Scientist: The target is a Fastidiosibacteraceae type II toxin-antitoxin system RelE/ParE family toxin: MWEIKQTKEFESWYDELTEEKAIAITKKILVIEKIGNLATLKQGSKSLKKGLFELRDKEYGLRAYYCFHGAQIVLLLNGGDKNTKKQQEKDIKKARELLENIKRGYYEQAEVKQF

The starting antibody Fv, numbered sequentially along each chain, is: VH: DVQLQESGPSLVKPSQTLSLTCSVTGDSITSFEGSWIRKFPGNRLEYMGFVYYDGTTNYNPSLKSRISITRDTSKNQYYLDLNSVTTEDTATYYCANGDEFYWGQGTLVTVSA VL: DIVLTQSPATLSVTPGNSVSLSCRASQSIGLKLHWYQQKSHESPRLLIKYASFLESGIPSRFSGSGSGTDFTLSINSVETEDFGMYFCQQRKDDNYTFGGGTKLEIK

Backbone model:
Amino acid sequence: MWEIKQTKEFESWYDELTEEKAIAITKKILVIEKIGNLATLKQGSKSLKKGLFELRDKEYGLRAYYCFHGAQIVLLLNGGDKNTKKQQEKDIKKARELLENIKRGYYEQAEVKQF
Amino acid sequence: DVQLQESGPSLVKPSQTLSLTCSVTGDSITSFEGSWIRKFPGNRLEYMGFVYYDGTTNYNPSLKSRISITRDTSKNQYYLDLNSVTTEDTATYYCANGDEFYWGQGTLVTVSA
Amino acid sequence: DIVLTQSPATLSVTPGNSVSLSCRASQSIGLKLHWYQQKSHESPRLLIKYASFLESGIPSRFSGSGSGTDFTLSINSVETEDFGMYFCQQRKDDNYTFGGGTKLEIK
């Protein structure tokens, strides 16, 4: 079983979702808790290269961006609704910025918490 | 299969420090947060605090002046210190891990003169 | 502090009947509510995460619903092993407070 952590950016996005959208994305996140990196093979997830992953909910057009940290931690970086291509590019760019901060070790506990 | 076990004294005198140890087997505590919860007589649960995998802590504000949660990753253990106890601190103390999915069996601590 | 109020404090039921347990939060917590069961002489057991997601190994007669401030744990056709205490816990802020509990007992 994998430990799921989240950034403040992800938490803020998640907390503003409608109930039905929050339920939909949570269901898929809990699958990652069980199967980790196999989510790219099973469903709803793909590699965006360089350690960044995308979890999609097609029914509500949701996207959650995440990475693996160490052996047993999944870190939720940020998310977005189904939007224009331009907005998706902005969301991915933000996700990569957050990922780079983690790789550089600028990650503090106050900026990351348990999902 | 992760297992947690609380250990420490079952009797502590008022004004002393209550010190408990949580021993974890089956996985490393460097990947999980550890938490302490207590159950008072009358079946009320109180969340006391946790320590993150990186060693930072968060405490229940009502206990913040008296509580310390620490760990030793080389021994795979969490520790609870509660200072200046009174009889109102009599409770069963639990440690928990992995988003409170894993719980120890609990240890009763009685605070009595 | 986020206060969770559970009702009723005690619920007496004949096995085979269904029950609902209430948890109300003093402010909106979205879906960030967990449910635990604690039987006599046992440690608490996580039943439900995020208001409605049943943990692996928990019987399907348990279900959860609600969001915001009002939450319900339902047990369809109560069995004898279900008697004990039930607690809700909020995880909206880092002070993961519990409700006062509901005792489910045999009628």

Colleague: All structures and binding effects here are computed, not measured.

Scientist: The first design is heavy-chain I29->R, where isoleucine has no lasting target contact. True or false: it is predicted to bind less tightly than the start.

Colleague: False; predicted binding is tighter, making this the incumbent. Arginine rests against target Q72, though removing isoleucine may matter as much as adding that contact.

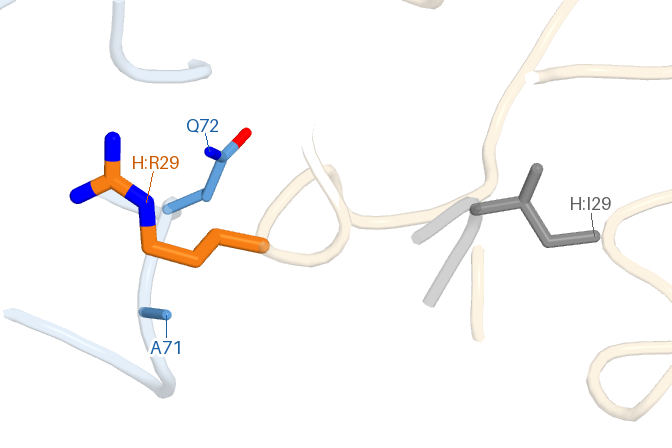
Heavy-chain I29->R near target A71 and Q72, with the old binder overlaid on the new pose, the old side chain gray, the new orange and target residues blue. Each close-up shows one of several predicted models, with close polar atoms joined by dashes; only those that persist from model to model count as bonds in the text.

Scientist: Heavy-chain S31 grazes target Q72. With S31->R, is binding tightened or loosened?

Colleague: Seemingly neither in the predictions, so serine stays. Arginine meets target I73 but nears the positive target K5, so packing and repulsion may cancel.

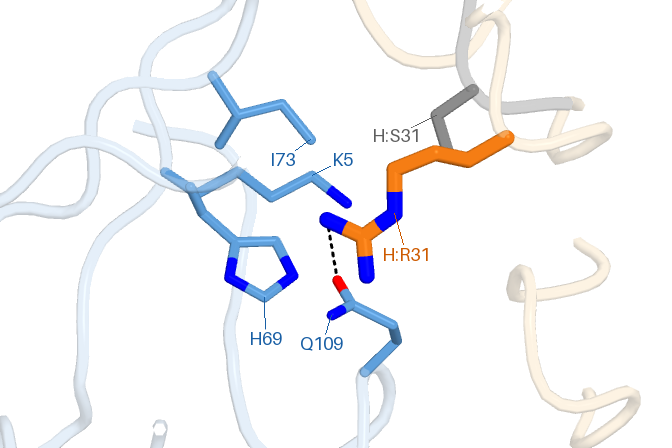
Heavy-chain S31->R, overlaid on the new pose, near target K5, H69, I73 and Q109.

Scientist: Target E33 lies near the like-charged heavy-chain D99 and forms a salt bridge with light-chain K49. If heavy-chain D99->F + light-chain K49->W were the only changes, would binding remain the same?

Colleague: No, predicted binding falls sharply. The complex cannot be placed reliably, so blaming the lost charge pair or two bulky rings is conjecture.

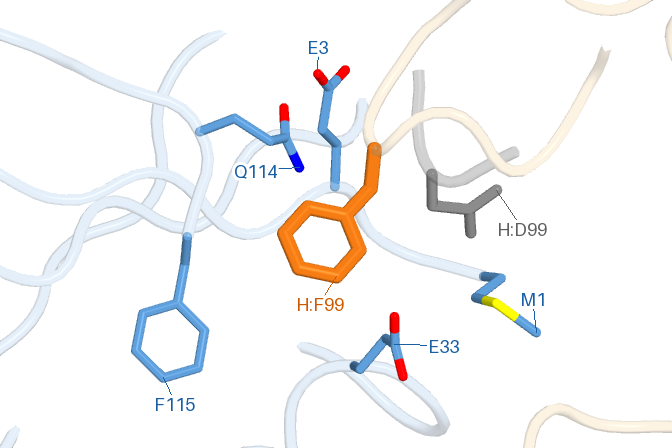
Heavy-chain D99->F with target M1, E3, E33, Q114 and F115.

Scientist: Take heavy-chain D99->N + heavy-chain F101->Y + light-chain L31->I. The aspartate neighbours target E33, the phenylalanine touches target M1, and the leucine touches target A22 and I23. True or false: this binds less tightly than the incumbent.

Colleague: False; it is predicted to bind more tightly, and all three mutations carry forward. Tyrosine and isoleucine keep the old contacts, and tyrosine adds a hydrogen bond to target E33. Asparagine brushes target E3 and Q114. Exchanging repulsion for a hydrogen bond around target E33 plausibly helps, but no mutation is isolated.

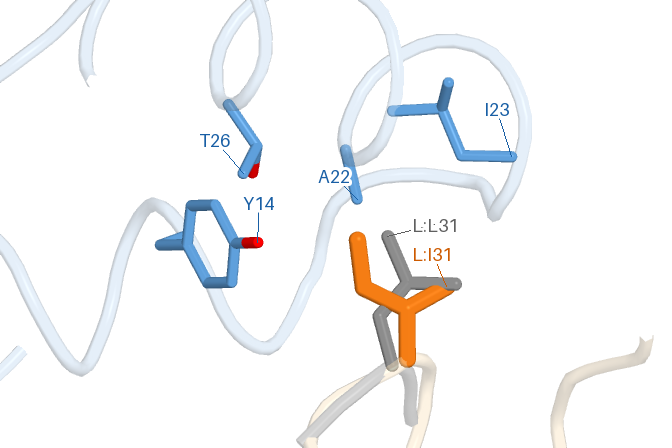
Light-chain L31->I with target Y14, A22, I23 and T26.

Scientist: Light-chain Y96 just reaches target Q114. With Y96->D alone, would binding remain the same?

Colleague: No, it is expected to decrease. Aspartate finds no stable partner. Losing the ring may matter, but so faint a contact explains little.

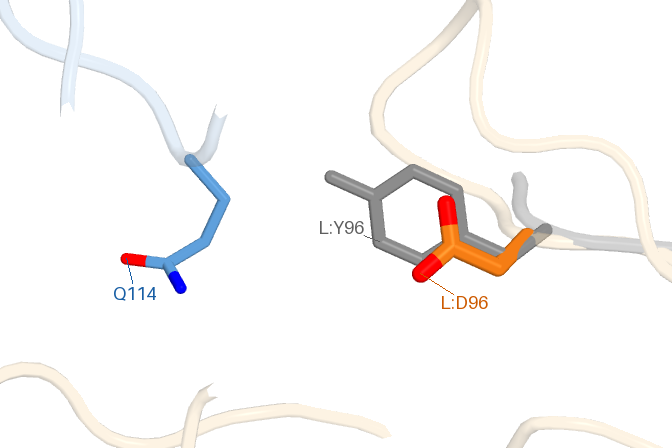
Light-chain Y96->D beside target Q114.

Scientist: Heavy-chain N97 skims target E3, and light-chain K92 forms a salt bridge with target D15. Does heavy-chain N97->Y + light-chain K92->R tighten or loosen binding?

Colleague: Neither, by the look of the prediction, so the incumbent stands. Tyrosine makes no lasting contact, while arginine preserves the bridge, probably leaving little changed overall.

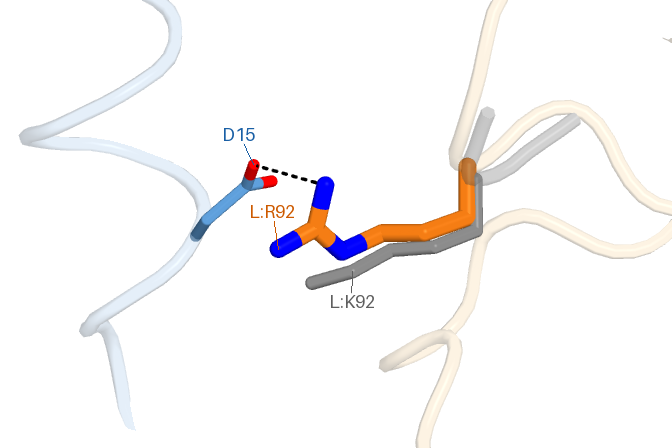
Light-chain K92->R beside target D15.

Scientist: Heavy-chain E33 pairs with the positive target K5 and hydrogen-bonds to target Q109 and Q114. True or false: heavy-chain E33->S weakens binding.

Colleague: False; computed binding is roughly equal, and glutamate stays. Serine hydrogen-bonds to target E3, while heavy-chain Y52 gains contacts with target K5 and Q114, which may compensate.

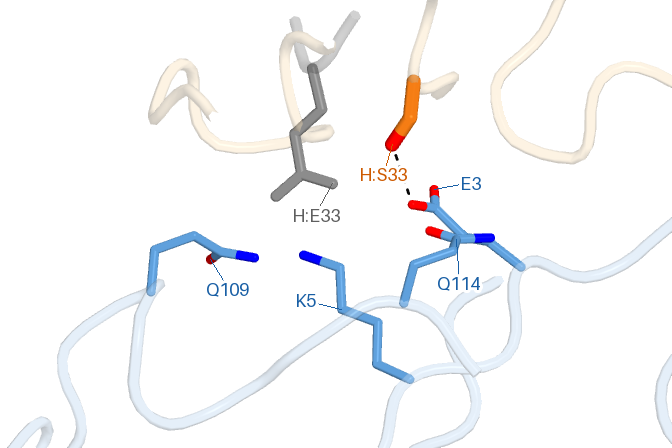
Heavy-chain E33->S with target E3, K5, Q109 and Q114.

Scientist: Consider heavy-chain Y52->H + heavy-chain T56->E + light-chain F53->Y. The old tyrosine touches target Q109, threonine has no regular partner, and phenylalanine lies against target I23, T26, K27 and L30. Tightened or loosened?

Colleague: Loosened, as modelled. Histidine loses the contact and glutamate only grazes target A110. The new tyrosine trades packing against target I23 for a hydrogen bond to its backbone. Lost packing on either chain could be responsible.

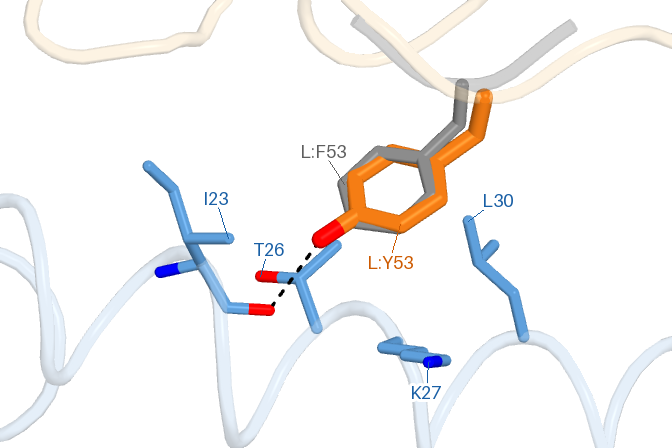
Light-chain F53->Y with target I23, T26, K27 and L30.

Scientist: Heavy-chain Y52 touches target Q109, while light-chain K49 meets target L30 and E33. Would binding remain the same with heavy-chain Y52->R + light-chain K49->H?

Colleague: No, predicted binding decreases. Arginine holds no contact, and histidine keeps target L30 but loses the salt bridge. Being shorter and mostly neutral, it probably replaces lysine poorly, though either mutation may contribute.

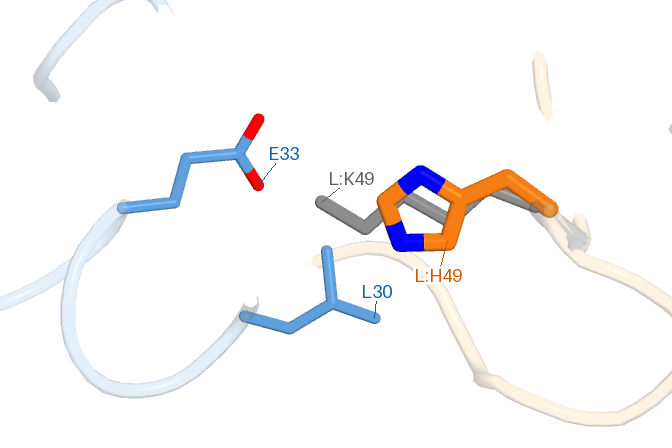
Light-chain K49->H with target L30 and E33.

Scientist: Heavy-chain R29 now only brushes target G70, A71 and Q72, and light-chain N95 has no persistent contact. True or false: heavy-chain R29->A + light-chain N95->P binds less tightly than the incumbent.

Colleague: False; modelled binding is tighter, and this becomes the incumbent. Neither new residue holds the target, but heavy-chain S31, E33 and Y47 gain contacts with target E3, I73 and Q114, respectively. The effect seems indirect, perhaps through loop shape, since proline restricts the backbone.

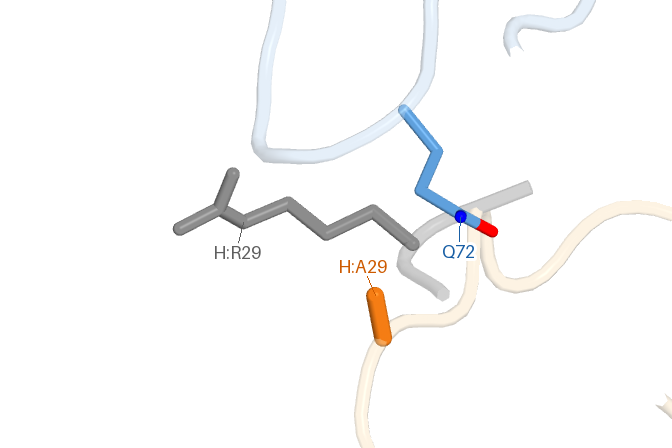
Heavy-chain R29->A, overlaid on the new pose, near target Q72.

Scientist: Heavy-chain N99 rests against target E3, and heavy-chain Y101 hydrogen-bonds to target E33. With N99->P + Y101->R, is binding tightened or loosened?

Colleague: Loosened, the prediction suggests. Arginine forms a salt bridge with target E33, but proline loses its contact, the pose shifts and the three contacts just gained disappear. Those losses apparently outweigh the bridge.

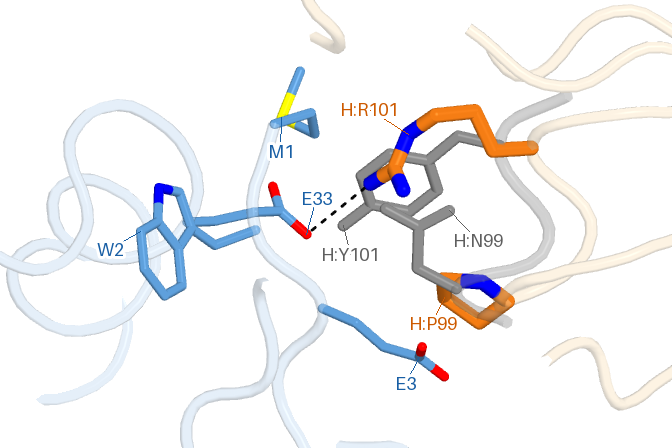
Heavy-chain N99->P + Y101->R with target M1, W2, E3 and E33.

Scientist: Heavy-chain Y52 now contacts target Y107, K113 and Q114. The heavy-chain G98 backbone hydrogen-bonds to target E3 and K5, and light-chain F53 covers the target helix around T26. Would heavy-chain Y52->I + heavy-chain G98->S + light-chain F53->Y leave binding unchanged?

Colleague: No, a large decrease is predicted. Isoleucine scarcely reaches target V112, serine bonds to target Q114 instead, and tyrosine bonds to the target I23 backbone. Losing aromatic packing and glycine's backbone bonds together is a likely cause.

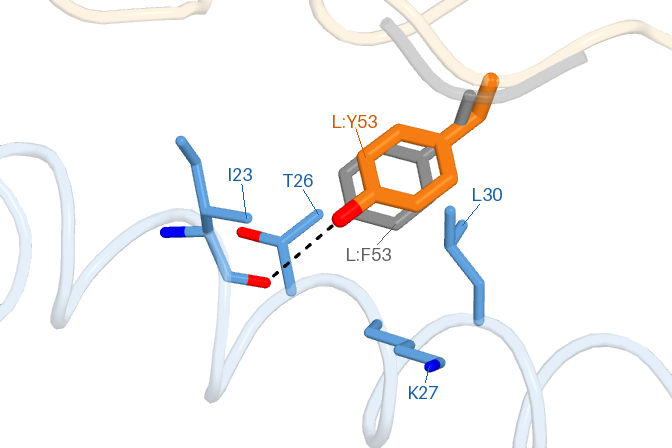
Light-chain F53->Y beside target I23, T26, K27 and L30.

Scientist: Heavy-chain G98->Q + light-chain Y50->D replaces that same glycine and a tyrosine that touches target T26, L30 and F115, hydrogen-bonding to the last one's backbone. True or false: this binds less tightly.

Colleague: True, far less tightly in the prediction. Glutamine contacts target E3 and Q114 without glycine's backbone bonds, and aspartate retains only target T26. The first site may need glycine's flexibility, and the second a ring.

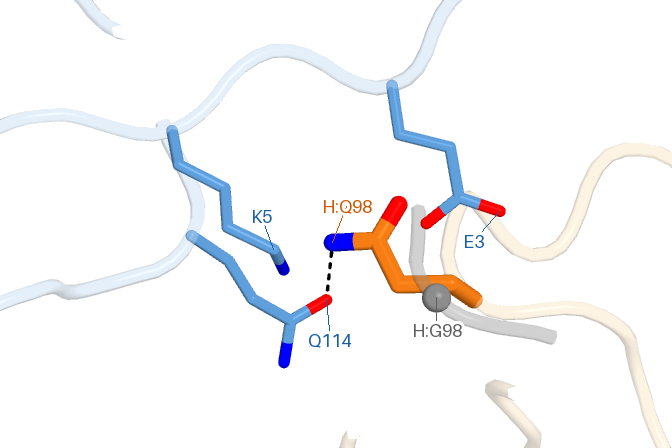
Heavy-chain G98->Q with target E3, K5 and Q114.

Scientist: What about heavy-chain T30->R + light-chain K32->V + light-chain Y96->L? Threonine skims target Q72, lysine lies against target Y14 and pairs with target D15, and tyrosine now rests on target Q114. Tighter or looser?

Colleague: Much looser, as computed. Arginine and leucine make no lasting contact, and valine hardly reaches target Y14. The missing salt bridge and packing probably both count.

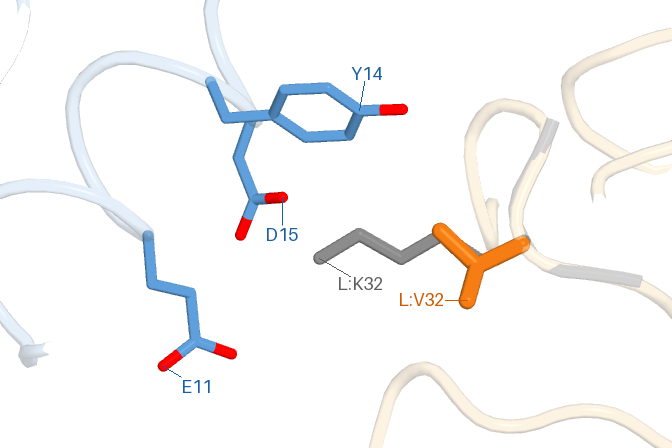
Light-chain K32->V with target E11, Y14 and D15.

Scientist: Heavy-chain N97 now hydrogen-bonds to target E3, light-chain F53 covers its helix patch, and light-chain K92 touches target D15. Would binding hold steady with heavy-chain N97->F + light-chain F53->L + light-chain K92->T?

Colleague: No, it is expected to drop steeply. Phenylalanine loses the hydrogen bond, leucine keeps only target T26 and K27, and threonine merely brushes target K113. The salt bridge from heavy-chain E33 to target K5 also goes, so the damage may be cumulative.

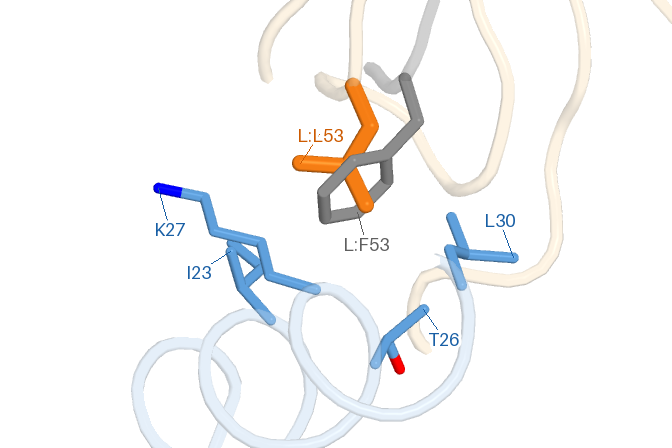
Light-chain F53->L with target I23, T26, K27 and L30.

Scientist: Heavy-chain S31 hydrogen-bonds to target E3. True or false: S31->N binds less tightly than the incumbent.

Colleague: False; predicted binding is about equal, and serine remains. Asparagine lies against target E3 without the bond, suggesting that bond is dispensable.

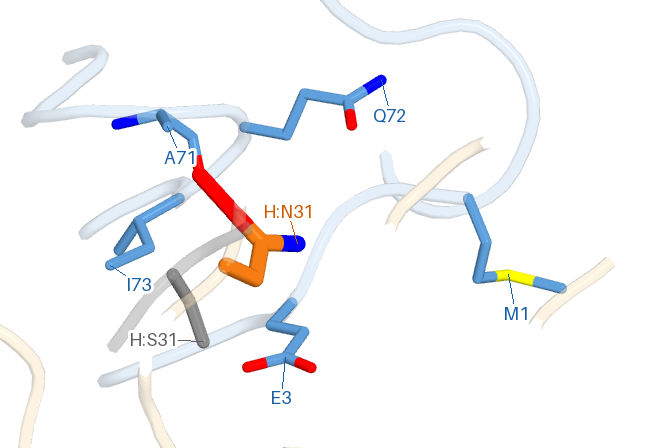
Heavy-chain S31->N with target M1, E3, A71, Q72 and I73.

Scientist: Heavy-chain D54 touches target Y107, light-chain F53 covers the same helix, and light-chain R91 grazes target Q114 and F115. Does heavy-chain D54->N + light-chain F53->Y + light-chain R91->I tighten or loosen binding?

Colleague: It loosens it greatly, by prediction. Asparagine only skims target E108 through A110, and isoleucine finds no partner. Tyrosine bonds to the target I23 backbone but packs against just target K27 and L30. Three other heavy-chain contacts vanish, suggesting disruption across the interface.

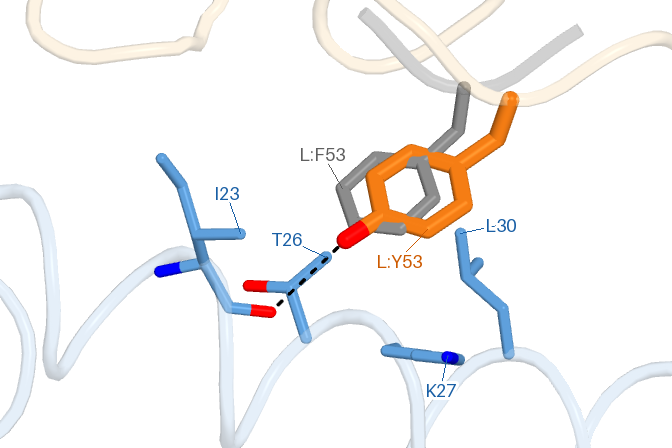
Light-chain F53->Y near target I23, T26, K27 and L30.

Scientist: Which design comes out best?

Colleague: The one carrying heavy-chain I29->A + D99->N + F101->Y and light-chain L31->I + N95->P. Its interface is confidently modelled, and it is predicted to bind far better than the start: VH: DVQLQESGPSLVKPSQTLSLTCSVTGDSATSFEGSWIRKFPGNRLEYMGFVYYDGTTNYNPSLKSRISITRDTSKNQYYLDLNSVTTEDTATYYCANGNEYYWGQGTLVTVSA VL: DIVLTQSPATLSVTPGNSVSLSCRASQSIGIKLHWYQQKSHESPRLLIKYASFLESGIPSRFSGSGSGTDFTLSINSVETEDFGMYFCQQRKDDPYTFGGGTKLEIK

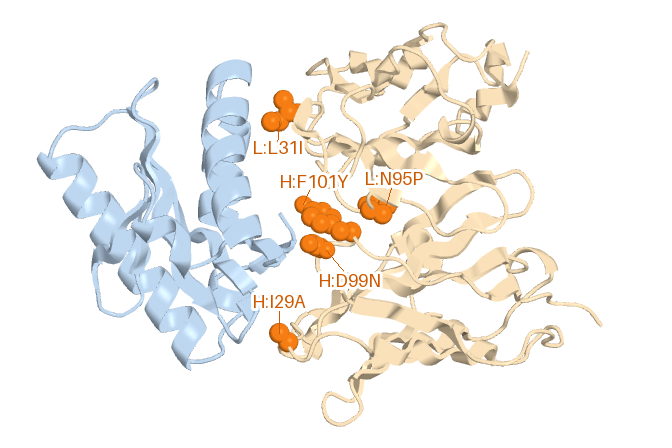
The whole final complex, with the target pale blue, the binder pale orange and side chains that differ from the start as orange spheres.

Scientist: So what does this target want from a binder?

Colleague: The predictions favor aromatic rings at light-chain 50 and 53 against the target helix around T26 and L30, and tyrosines at heavy-chain 52 and light-chain 96 beside target Q114. They favor lysines at light-chain 32 and 49 facing target D15 and E33, and a positive residue at light-chain 92. On the heavy chain, they favor neutral N99, Y101 bonding to target E33, and G98 offering its backbone to target E3 and K5. Heavy-chain A29 with light-chain P95 seems to help indirectly, while heavy-chain 31 and 33 tolerate the substitutions tried.

They disfavor aspartate at light-chain 96 and designs that remove those rings, lysines or the glycine. Even tyrosine at light-chain 53 appears only in designs predicted to be weaker. Most of these mutations come in groups, so their individual effects remain inferences.